# Nanobody swaps against Moorena CutA

The target is the divalent cation tolerance protein CutA from Moorena.

Target sequence: MKLYYVTLNTTEEASKISKELLEQKLAVCTNWFPITCAYSWEGKIVEEPETVLIIKTQSGYREEIEQVISKYITYTNFIAELSPESVNSGFREWLNKEVYLKG

Starting nanobody, numbered sequentially: QVQLVESGGGLVQAGGSLRLSCAASGFTVRNTYARWYRQAPGKEREWVAAILPYTGKTYYADSVKGRFTISRDNAKNTVYLQMNSLKPEDTAVYYCNVAKELRPGVVEEYWGQGTQVTVSA

Here is the predicted structure of the unmutated complex.
């Protein structure tokens, strides 16, 4: 399985993206939570509210997931694909029911 | 003054092709997030295609995948939508949208006026 760590500007964006991912069977479940983002801009540290969206899915769906995200946001964000070393079997069974394993 | 102007729409027979242009003035399309939308009479505006900044990676709605191609020409400051194998259901007003990123996560979006595409059976 794969996890996607995705930064967004708002929880509304996370909710819309999550709904479409679930409707298209591109994820078994998602989580999101507000964060504070800090970065350097023009010589100063800027702090801004953001939202992290966690997407739980199978391998090989990066293209489809990025396509869905691209419908809802128009700014540069962070989309990281993560491979968990292991996942409990009950969750893997649920994932396999909802999202096809790609070949 | 910032402006997007769509052109290239018109009447075409089913199976035909059209190329839409979205010419920008007052800003550069280089490294922008560009998208095409369409709106048929009595329907909500729907997303059609996107081209991402920097990488130039492209995405398409399922209804147009394999038939339409979005591209960006930085030298002409123009975004294109090549539409092949047109169907009557592609009949709509097509809108160009370009997002100019001012800083990380902060964008200004611009819309064109739209160009009509009509596909006869």
């Amino acid at each position: 399985m794969k996890l996607y760590y995705v930064t967004l500007n708002t929880t509304e964006e996370a909710s819309k993206i999550s709904k479409e991912l679930l409707e298209q069977k591109l994820a078994v479940c998602t989580n999101w939570f507000p964060i504070t983002c800090a970065y350097s801009w023009e010589g100063k540290i800027v702090e801004e509210p953001e939202t992290v969206l966690i997407i739980k899915t199978q391998s090989g769906y990066r293209e489809e997931i990025e396509q869905v995200i691209s419908k809802y946001i128009t700014y540069t964000n962070f989309i990281a694909e993560l491979s968990p070393e292991s996942v409990n079997s009950g969750f893997r069974e649920w994932l396999n029911k909802e999202v096809y394993l790609k070949g | 003054q910032v402006q997007l102007v769509e052109s290239g729409g018109g009447l075409v027979q089913a199976g035909g092709s059209l190329r839409l242009s979205c010419a920008a003035s007052g800003f550069t399309v280089r490294n922008t997030y560009a998208r095409w939308y369409r709106q048929a009479p009595g329907k909500e505006r729907e997303w059609v295609a996107a081209i991402l900044p920097y990488t130039g990676k492209t995405y398409y709605a399922d209804s147009v995948k394999g038939r339409f191609t979005i591209s960006r020409d930085n030298a002409k400051n123009t975004v294109y939508l090549q539409m092949n194998s047109l169907k009557p259901e592609d009949t709509a007003v097509y809108y160009c949208n370009v997002a100019k990123e001012l800083r990380p996560g902060v964008v200004e979006e611009y819309w064109g006026q739209g160009t009509q595409v009509t596909v006869s059976a």

All structures and binding outcomes here are computed predictions, with no affinity measurements behind them.

## p.Glu109Tyr

The CDR3 swap p.Glu109Tyr is predicted to be deleterious relative to the starting design, which is the first template. Glu109 hydrogen-bonds to target Thr74, and a bulky phenol may be a poor substitute for its carboxylate. The mutant cannot be placed reliably on CutA, so its contacts are unknown.

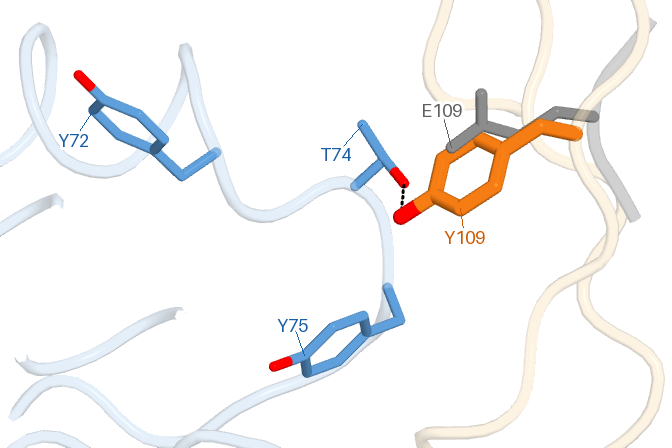
p.Glu109Tyr beside target Tyr72, Thr74 and Tyr75, with the old side chain gray, the new one orange and target residues blue. In every panel, a dashed line is a polar contact in that particular model; some don't hold up in repeat predictions, and the text doesn't count them.

## p.Glu101His/p.Pro104Phe

Together, p.Glu101His/p.Pro104Phe are predicted to weaken binding greatly. In the template's CDR3, Glu101 lies against target Tyr75 and hydrogen-bonds to Thr76, while Pro104 rests on target Tyr39 and Trp41. The mutant has no dependable pose. Lost hydrogen bonds or a less rigid loop could each be responsible.

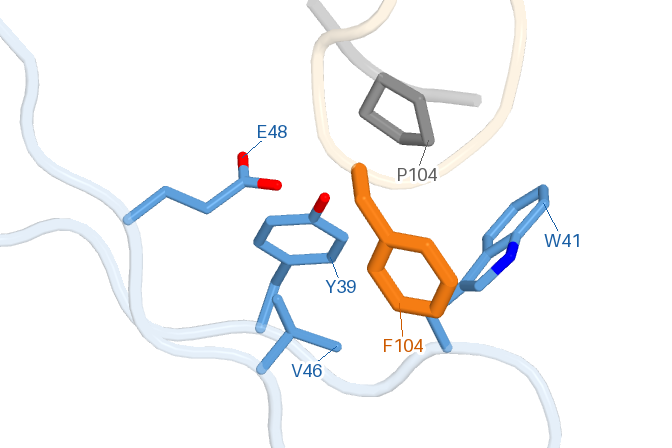
p.Pro104Phe laid onto the template's pose, near target Tyr39, Trp41 and Glu48.

## p.Val106His

With p.Val106His in CDR3, the nanobody outperforms the template in silico. Valine only grazes target Glu48, whereas histidine lies against this strand residue and hydrogen-bonds to it. A polar ring probably suits the carboxylate better than a hydrocarbon does. This mutant becomes the template.

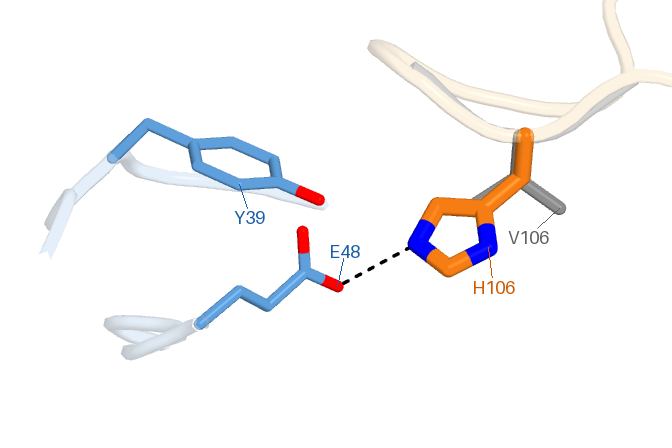
p.Val106His with target Tyr39 and Glu48.

## p.Arg35Phe

In CDR1, p.Arg35Phe is computed to be unfavorable and is dropped. Arg35 only brushes target Ser70, Lys71 and Thr74 in this template. Phenylalanine settles against Thr74, binder Tyr33 shifts from target Ser70 to Tyr75, and binder Lys65 gains a hydrogen bond to target Gln67. These contacts do not readily explain the loss, though phenylalanine cannot hydrogen-bond to the nearby target backbone.

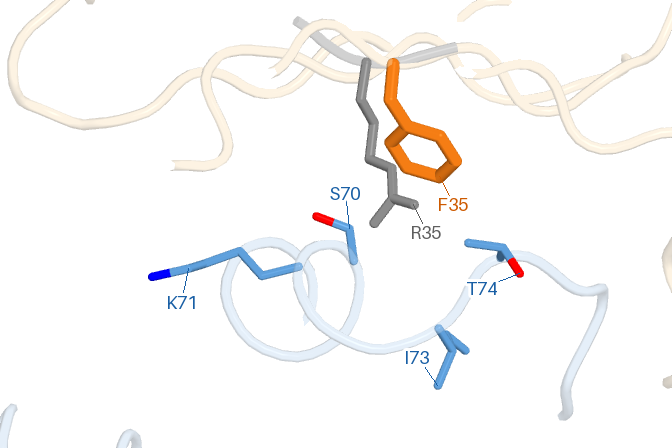
p.Arg35Phe with target Ser70, Lys71, Ile73 and Thr74.

## p.Ala99Asn/p.Gly105Arg

The CDR3 pair p.Ala99Asn/p.Gly105Arg is predicted to strengthen binding and is carried forward. Asn99 adds a hydrogen bond to alanine's contact with target Thr74. Arg105 keeps glycine's backbone bond to target Asn9, while its side chain forms salt bridges with Glu48 and Glu50, hydrogen-bonds to Asn9 and the Pro49 backbone, and touches Tyr75.

Elsewhere, binder Tyr33 moves from target Ser70 to Tyr75 and Thr76, and binder Trp47 leaves target Gln67. Filling an acidic patch with a cation is a plausible source of the gain, but the swaps are not tested separately.

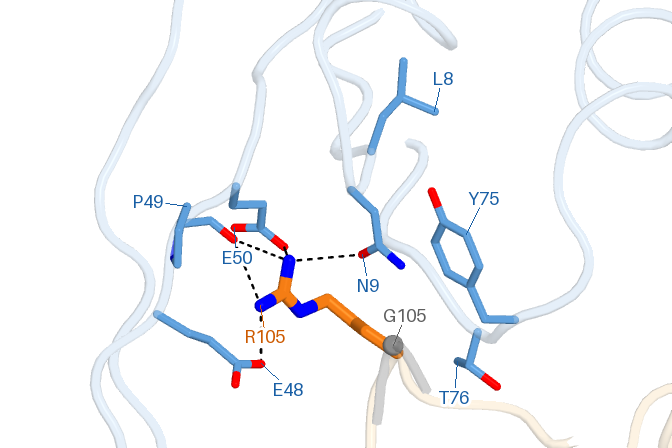
p.Gly105Arg with target Asn9, Glu48, Pro49, Glu50 and Tyr75.

## p.Tyr33Ile/p.Pro104Met

p.Tyr33Ile/p.Pro104Met underperforms badly in silico. The template's Tyr33, in CDR1, covers target Thr74 and Tyr75 and hydrogen-bonds to that loop's backbone, while Pro104 sits on target Tyr39 and Trp41. Both rings give way to open-chain side chains, and no trustworthy pose emerges to show which loss matters.

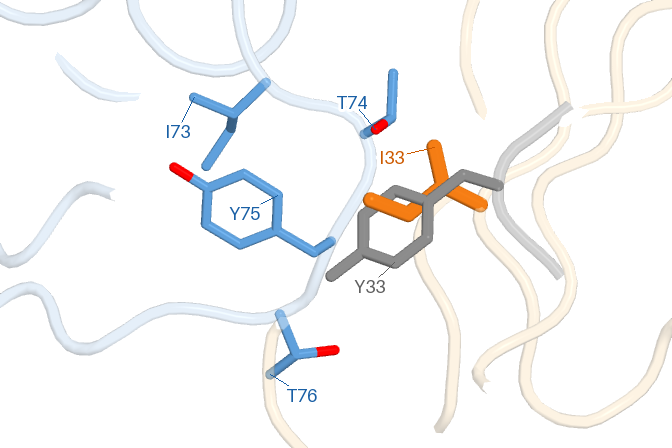
p.Tyr33Ile beside the target loop from Ile73 to Thr76.

## p.Asn99Gln/p.Pro104Trp

The swaps p.Asn99Gln/p.Pro104Trp are predicted to be strongly deleterious. Gln99 retains asparagine's contacts with target Thr74. Trp104 keeps target Tyr39 but trades Trp41 for Cys37 and Thr76. Binder Tyr33 loses its hold on target Tyr75 and Thr76, although binder Trp47 regains target Gln67. The indole may crowd the site, but the longer amide could be just as costly.

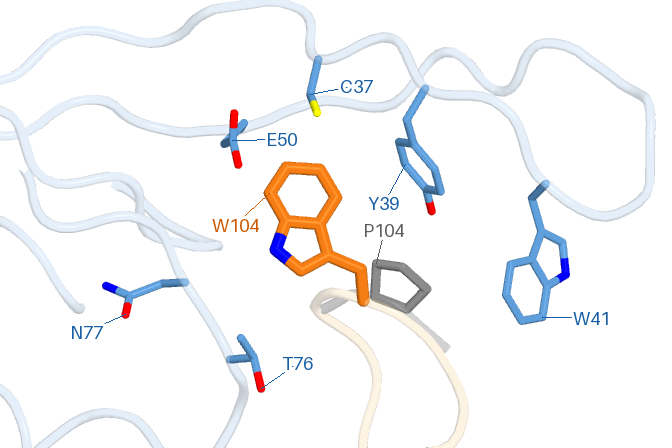
p.Pro104Trp with target Cys37, Tyr39, Trp41 and Thr76.

## p.Tyr33Trp/p.Lys57Arg

A predicted weakening of binding follows p.Tyr33Trp/p.Lys57Arg. Trp33 still covers the target's Thr74–Thr76 loop but lacks tyrosine's hydrogen bonds to its backbone. In CDR2, Arg57 preserves lysine's salt bridges to Glu63 and Glu66 on the target helix. The larger ring may fit less well, though the arginine cannot be ruled out.

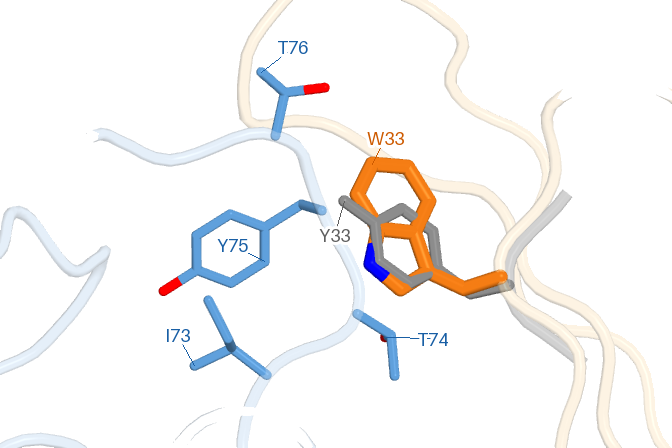
p.Tyr33Trp with target Ile73, Thr74, Tyr75 and Thr76.

## p.His106Val

The reversion p.His106Val is computed to be highly unfavorable. Histidine's hydrogen bond and packing with target Glu48 disappear, and valine finds no lasting partner. Binder Arg105 also sits less closely against Glu48, and binder Tyr33 loses its bond to the target Thr76 backbone. This suggests that His106, which stays, also helps seat its neighbor.

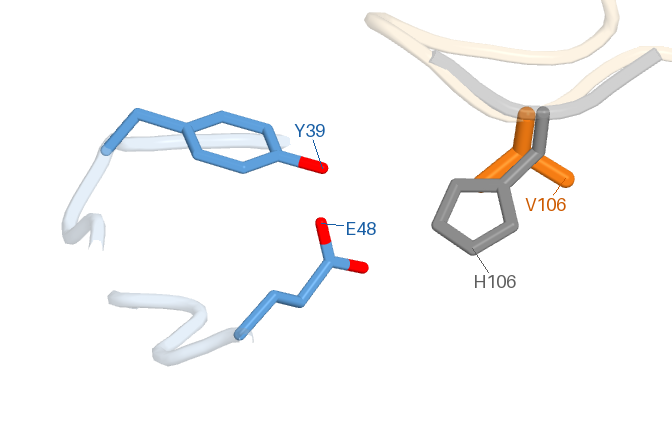
p.His106Val with target Tyr39 and Glu48.

## p.Tyr33Phe/p.Arg35His

The CDR1 pair p.Tyr33Phe/p.Arg35His is predicted to be strongly beneficial and gives the new template. Phe33 forgoes tyrosine's backbone hydrogen bonds and spreads over target Ser70, Ile73, Thr74 and Tyr75. His35 bonds to the target Ile73 backbone, replacing arginine's bonds to the Ser70 and Lys71 backbone and its contact with Thr74.

Binder Trp47 and Val107 gain contact with target Gln67 and Thr74, respectively. Binder Asn99 and Glu101 lose hydrogen bonds to target Thr74 and Thr76, and Arg105 leaves target Tyr75. The smaller pair may fit more snugly where the helix meets the loop, outweighing the lost bonds, but neither swap can be credited alone.

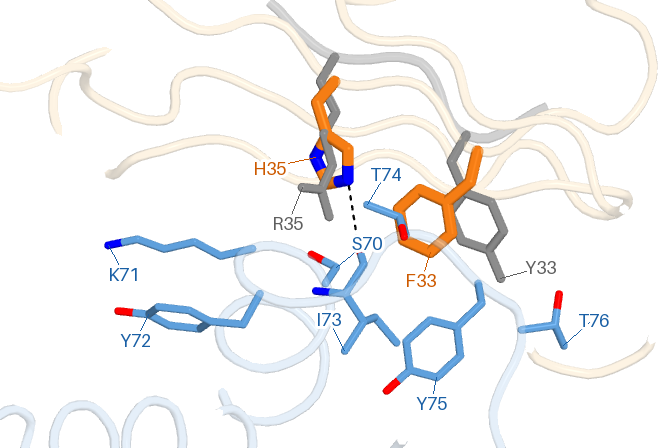
p.Tyr33Phe/p.Arg35His along the target stretch from Ser70 to Thr76.

## p.Arg103Gly/p.Arg105Lys

In CDR3, p.Arg103Gly/p.Arg105Lys is predicted to be deleterious. Arg103 hydrogen-bonds to target Tyr39, leans on Trp41 and forms a salt bridge with Glu48; glycine merely skims Trp41. Lys105 keeps the salt bridges to target Glu48 and Glu50 but loses the side-chain bonds to Asn9 and the Pro49 backbone. Either loss could explain the result.

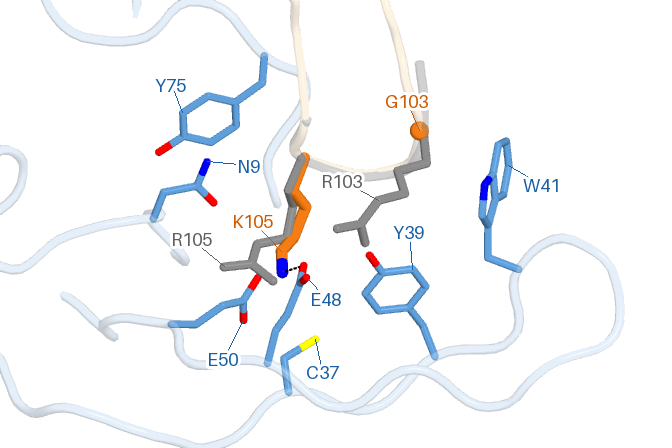
p.Arg103Gly/p.Arg105Lys with target Asn9, Tyr39, Trp41, Glu48 and Glu50.

## p.Leu52Arg/p.Arg103Val

p.Leu52Arg/p.Arg103Val is predicted to weaken binding sharply. In CDR2, Arg52 hydrogen-bonds to target Ser70, which leucine hardly reaches. Val103 still meets target Trp41 but cannot bond to Tyr39 or Glu48. Binder Pro104 lifts off both target aromatics, and Val107 leaves target Thr74. New contacts from binder His35 and Glu101 apparently do not compensate for an unseated CDR3, which either swap might cause.

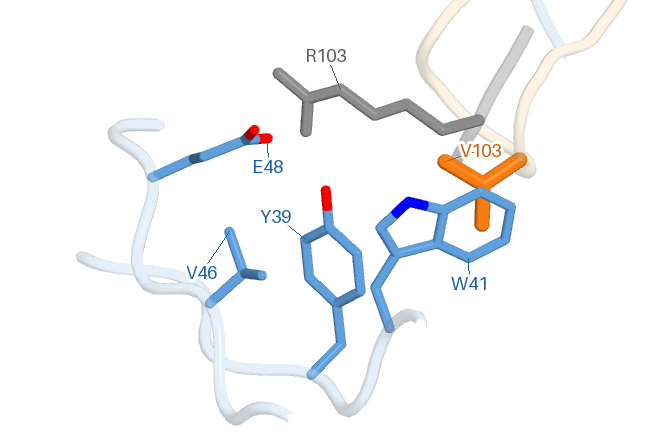
p.Arg103Val with target Tyr39, Trp41, Val46 and Glu48.

## p.Tyr59Thr

The CDR2 mutant p.Tyr59Thr underperforms in silico. Tyrosine lies along Glu66, Gln67 and Ser70 of the target helix and hydrogen-bonds to Glu66. Threonine touches Gln67 and bonds to Ser70 but loses Glu66. The long aromatic side chain probably covers the helix better.

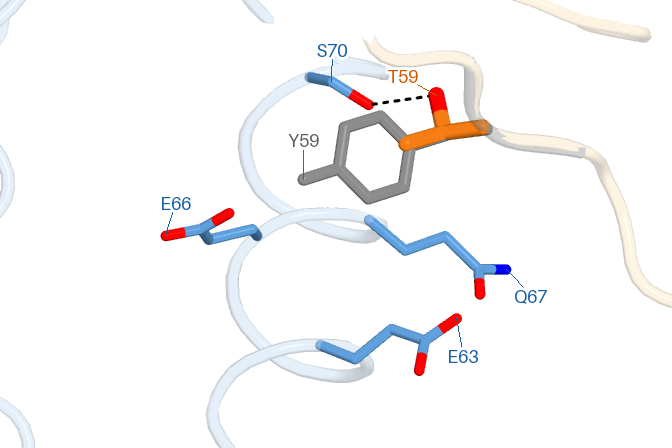
p.Tyr59Thr with target Glu63, Glu66, Gln67 and Ser70.

## p.Lys57Tyr/p.Arg105Gln

The combination p.Lys57Tyr/p.Arg105Gln is computed to be unfavorable. Tyr57 replaces a salt bridge to target Glu63 with a hydrogen bond and packing. Gln105 keeps its bonds to target Asn9 but turns from Glu48 and Glu50 toward Thr7, Tyr75 and Asn77, and binder Arg103 loses its bond to target Tyr39. Both swaps remove a positive charge facing glutamate, a likely shared cost.

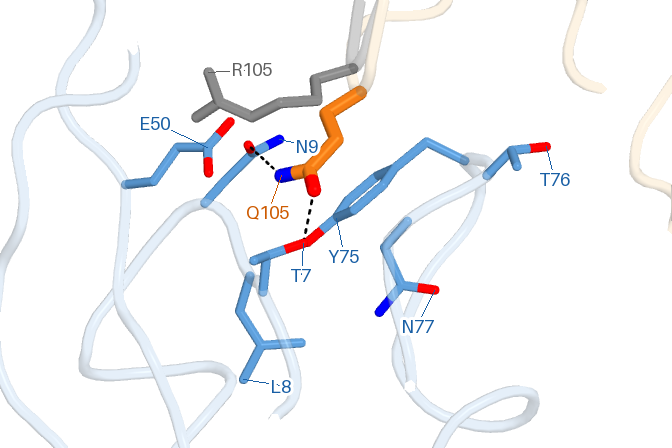
p.Arg105Gln with target Thr7, Asn9, Glu50, Tyr75 and Asn77.

## p.Tyr54Arg

In CDR2, p.Tyr54Arg is predicted to be neutral, so the template keeps tyrosine. Arginine hydrogen-bonds to target Thr76, which tyrosine scarcely contacts. That bond may only just repay the cost of ordering a flexible side chain.

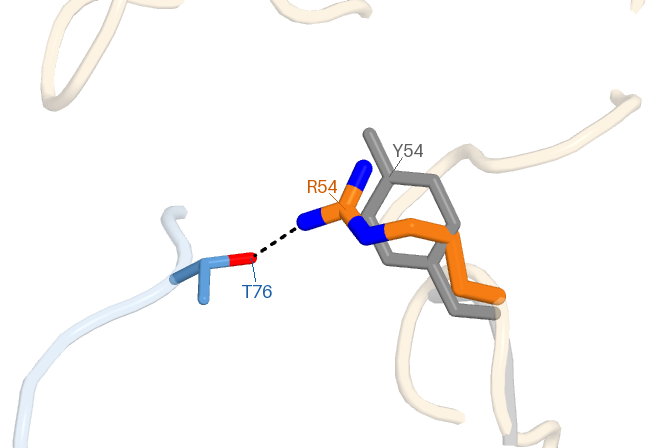
p.Tyr54Arg beside target Thr76.

## p.Asn99Gln

On its own, p.Asn99Gln is predicted to be severely deleterious. Asn99 sits against target Thr74, and adding a single methylene leaves the complex without a reliable pose. Space here may be tight. The result also cautions against blaming Trp104 for the earlier double mutant containing Gln99.

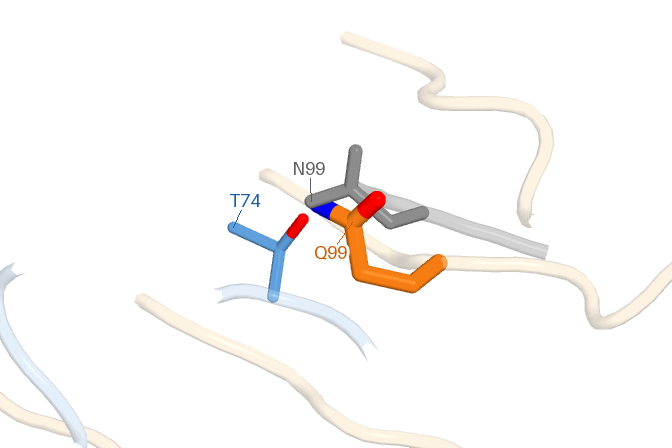
p.Asn99Gln beside target Thr74.

## p.Asn99Leu/p.Val107Asn

For p.Asn99Leu/p.Val107Asn, the computed effect is very unfavorable. In the template's CDR3, Asn99 touches target Thr74, and Val107 rests on Thr74 and Tyr75. The mutant's placement is too uncertain to assign contacts. Leucine may fit poorly, or asparagine may spoil valine's nonpolar contact.

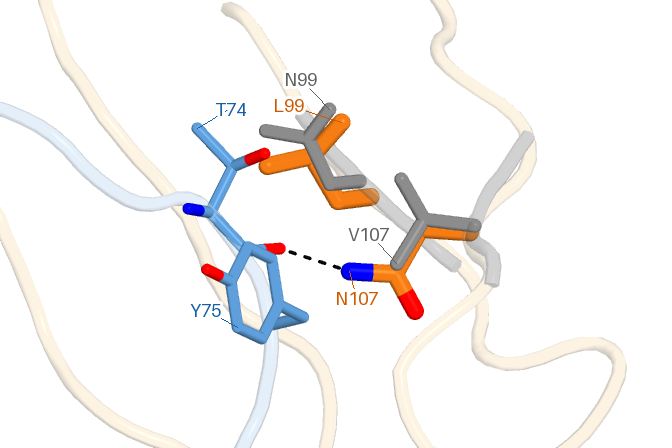
p.Asn99Leu/p.Val107Asn with target Thr74 and Tyr75.

## Final design

The best design overall carries p.Tyr33Phe/p.Arg35His/p.Ala99Asn/p.Gly105Arg/p.Val106His. It far outperforms the starting nanobody in silico, and its interface is modelled with confidence.

Final sequence: QVQLVESGGGLVQAGGSLRLSCAASGFTVRNTFAHWYRQAPGKEREWVAAILPYTGKTYYADSVKGRFTISRDNAKNTVYLQMNSLKPEDTAVYYCNVNKELRPRHVEEYWGQGTQVTVSA

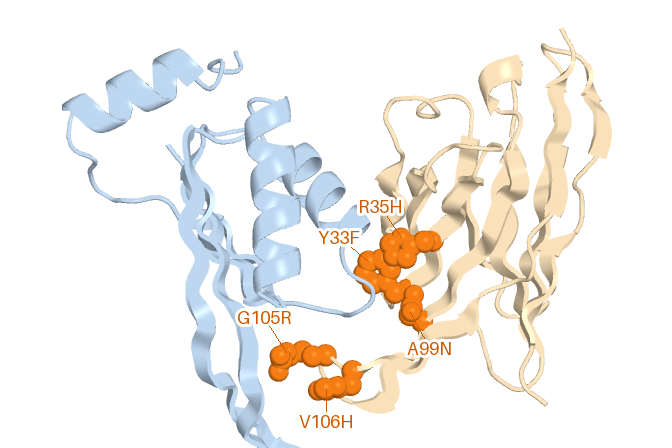
The final complex, with the target pale blue, the binder pale orange and side chains that differ from the start as orange spheres.

## What CutA wants from a binder

At the target strands bearing Glu48 and Glu50, the predictions favor cations and hydrogen-bond donors: binder Arg103, Arg105 and His106. The evidence for His106 is clearest, since it is tested alone in both directions. Binder Pro104 rests on neighboring target Tyr39 and Trp41, and is best kept, although it is only ever replaced alongside another swap.

Around the target's Ile73–Thr76 loop, the predictions favor close fit over extra hydrogen bonds. The preferred binder residues are Phe33 paired with His35, a short side chain such as Asn99, and nonpolar Val107. Along the target helix from Glu63 to Lys71, they favor the long aromatic Tyr59, with a cation retained at 57 and framework Trp47, Tyr60 and Lys65 adding contacts.

The predictions argue against glutamine at binder position 99, valine at 106, threonine at 59 and, in the backgrounds tried, phenylalanine at 35 and tyrosine at 109. Paired swaps also warn against removing the positive charges that face target glutamates.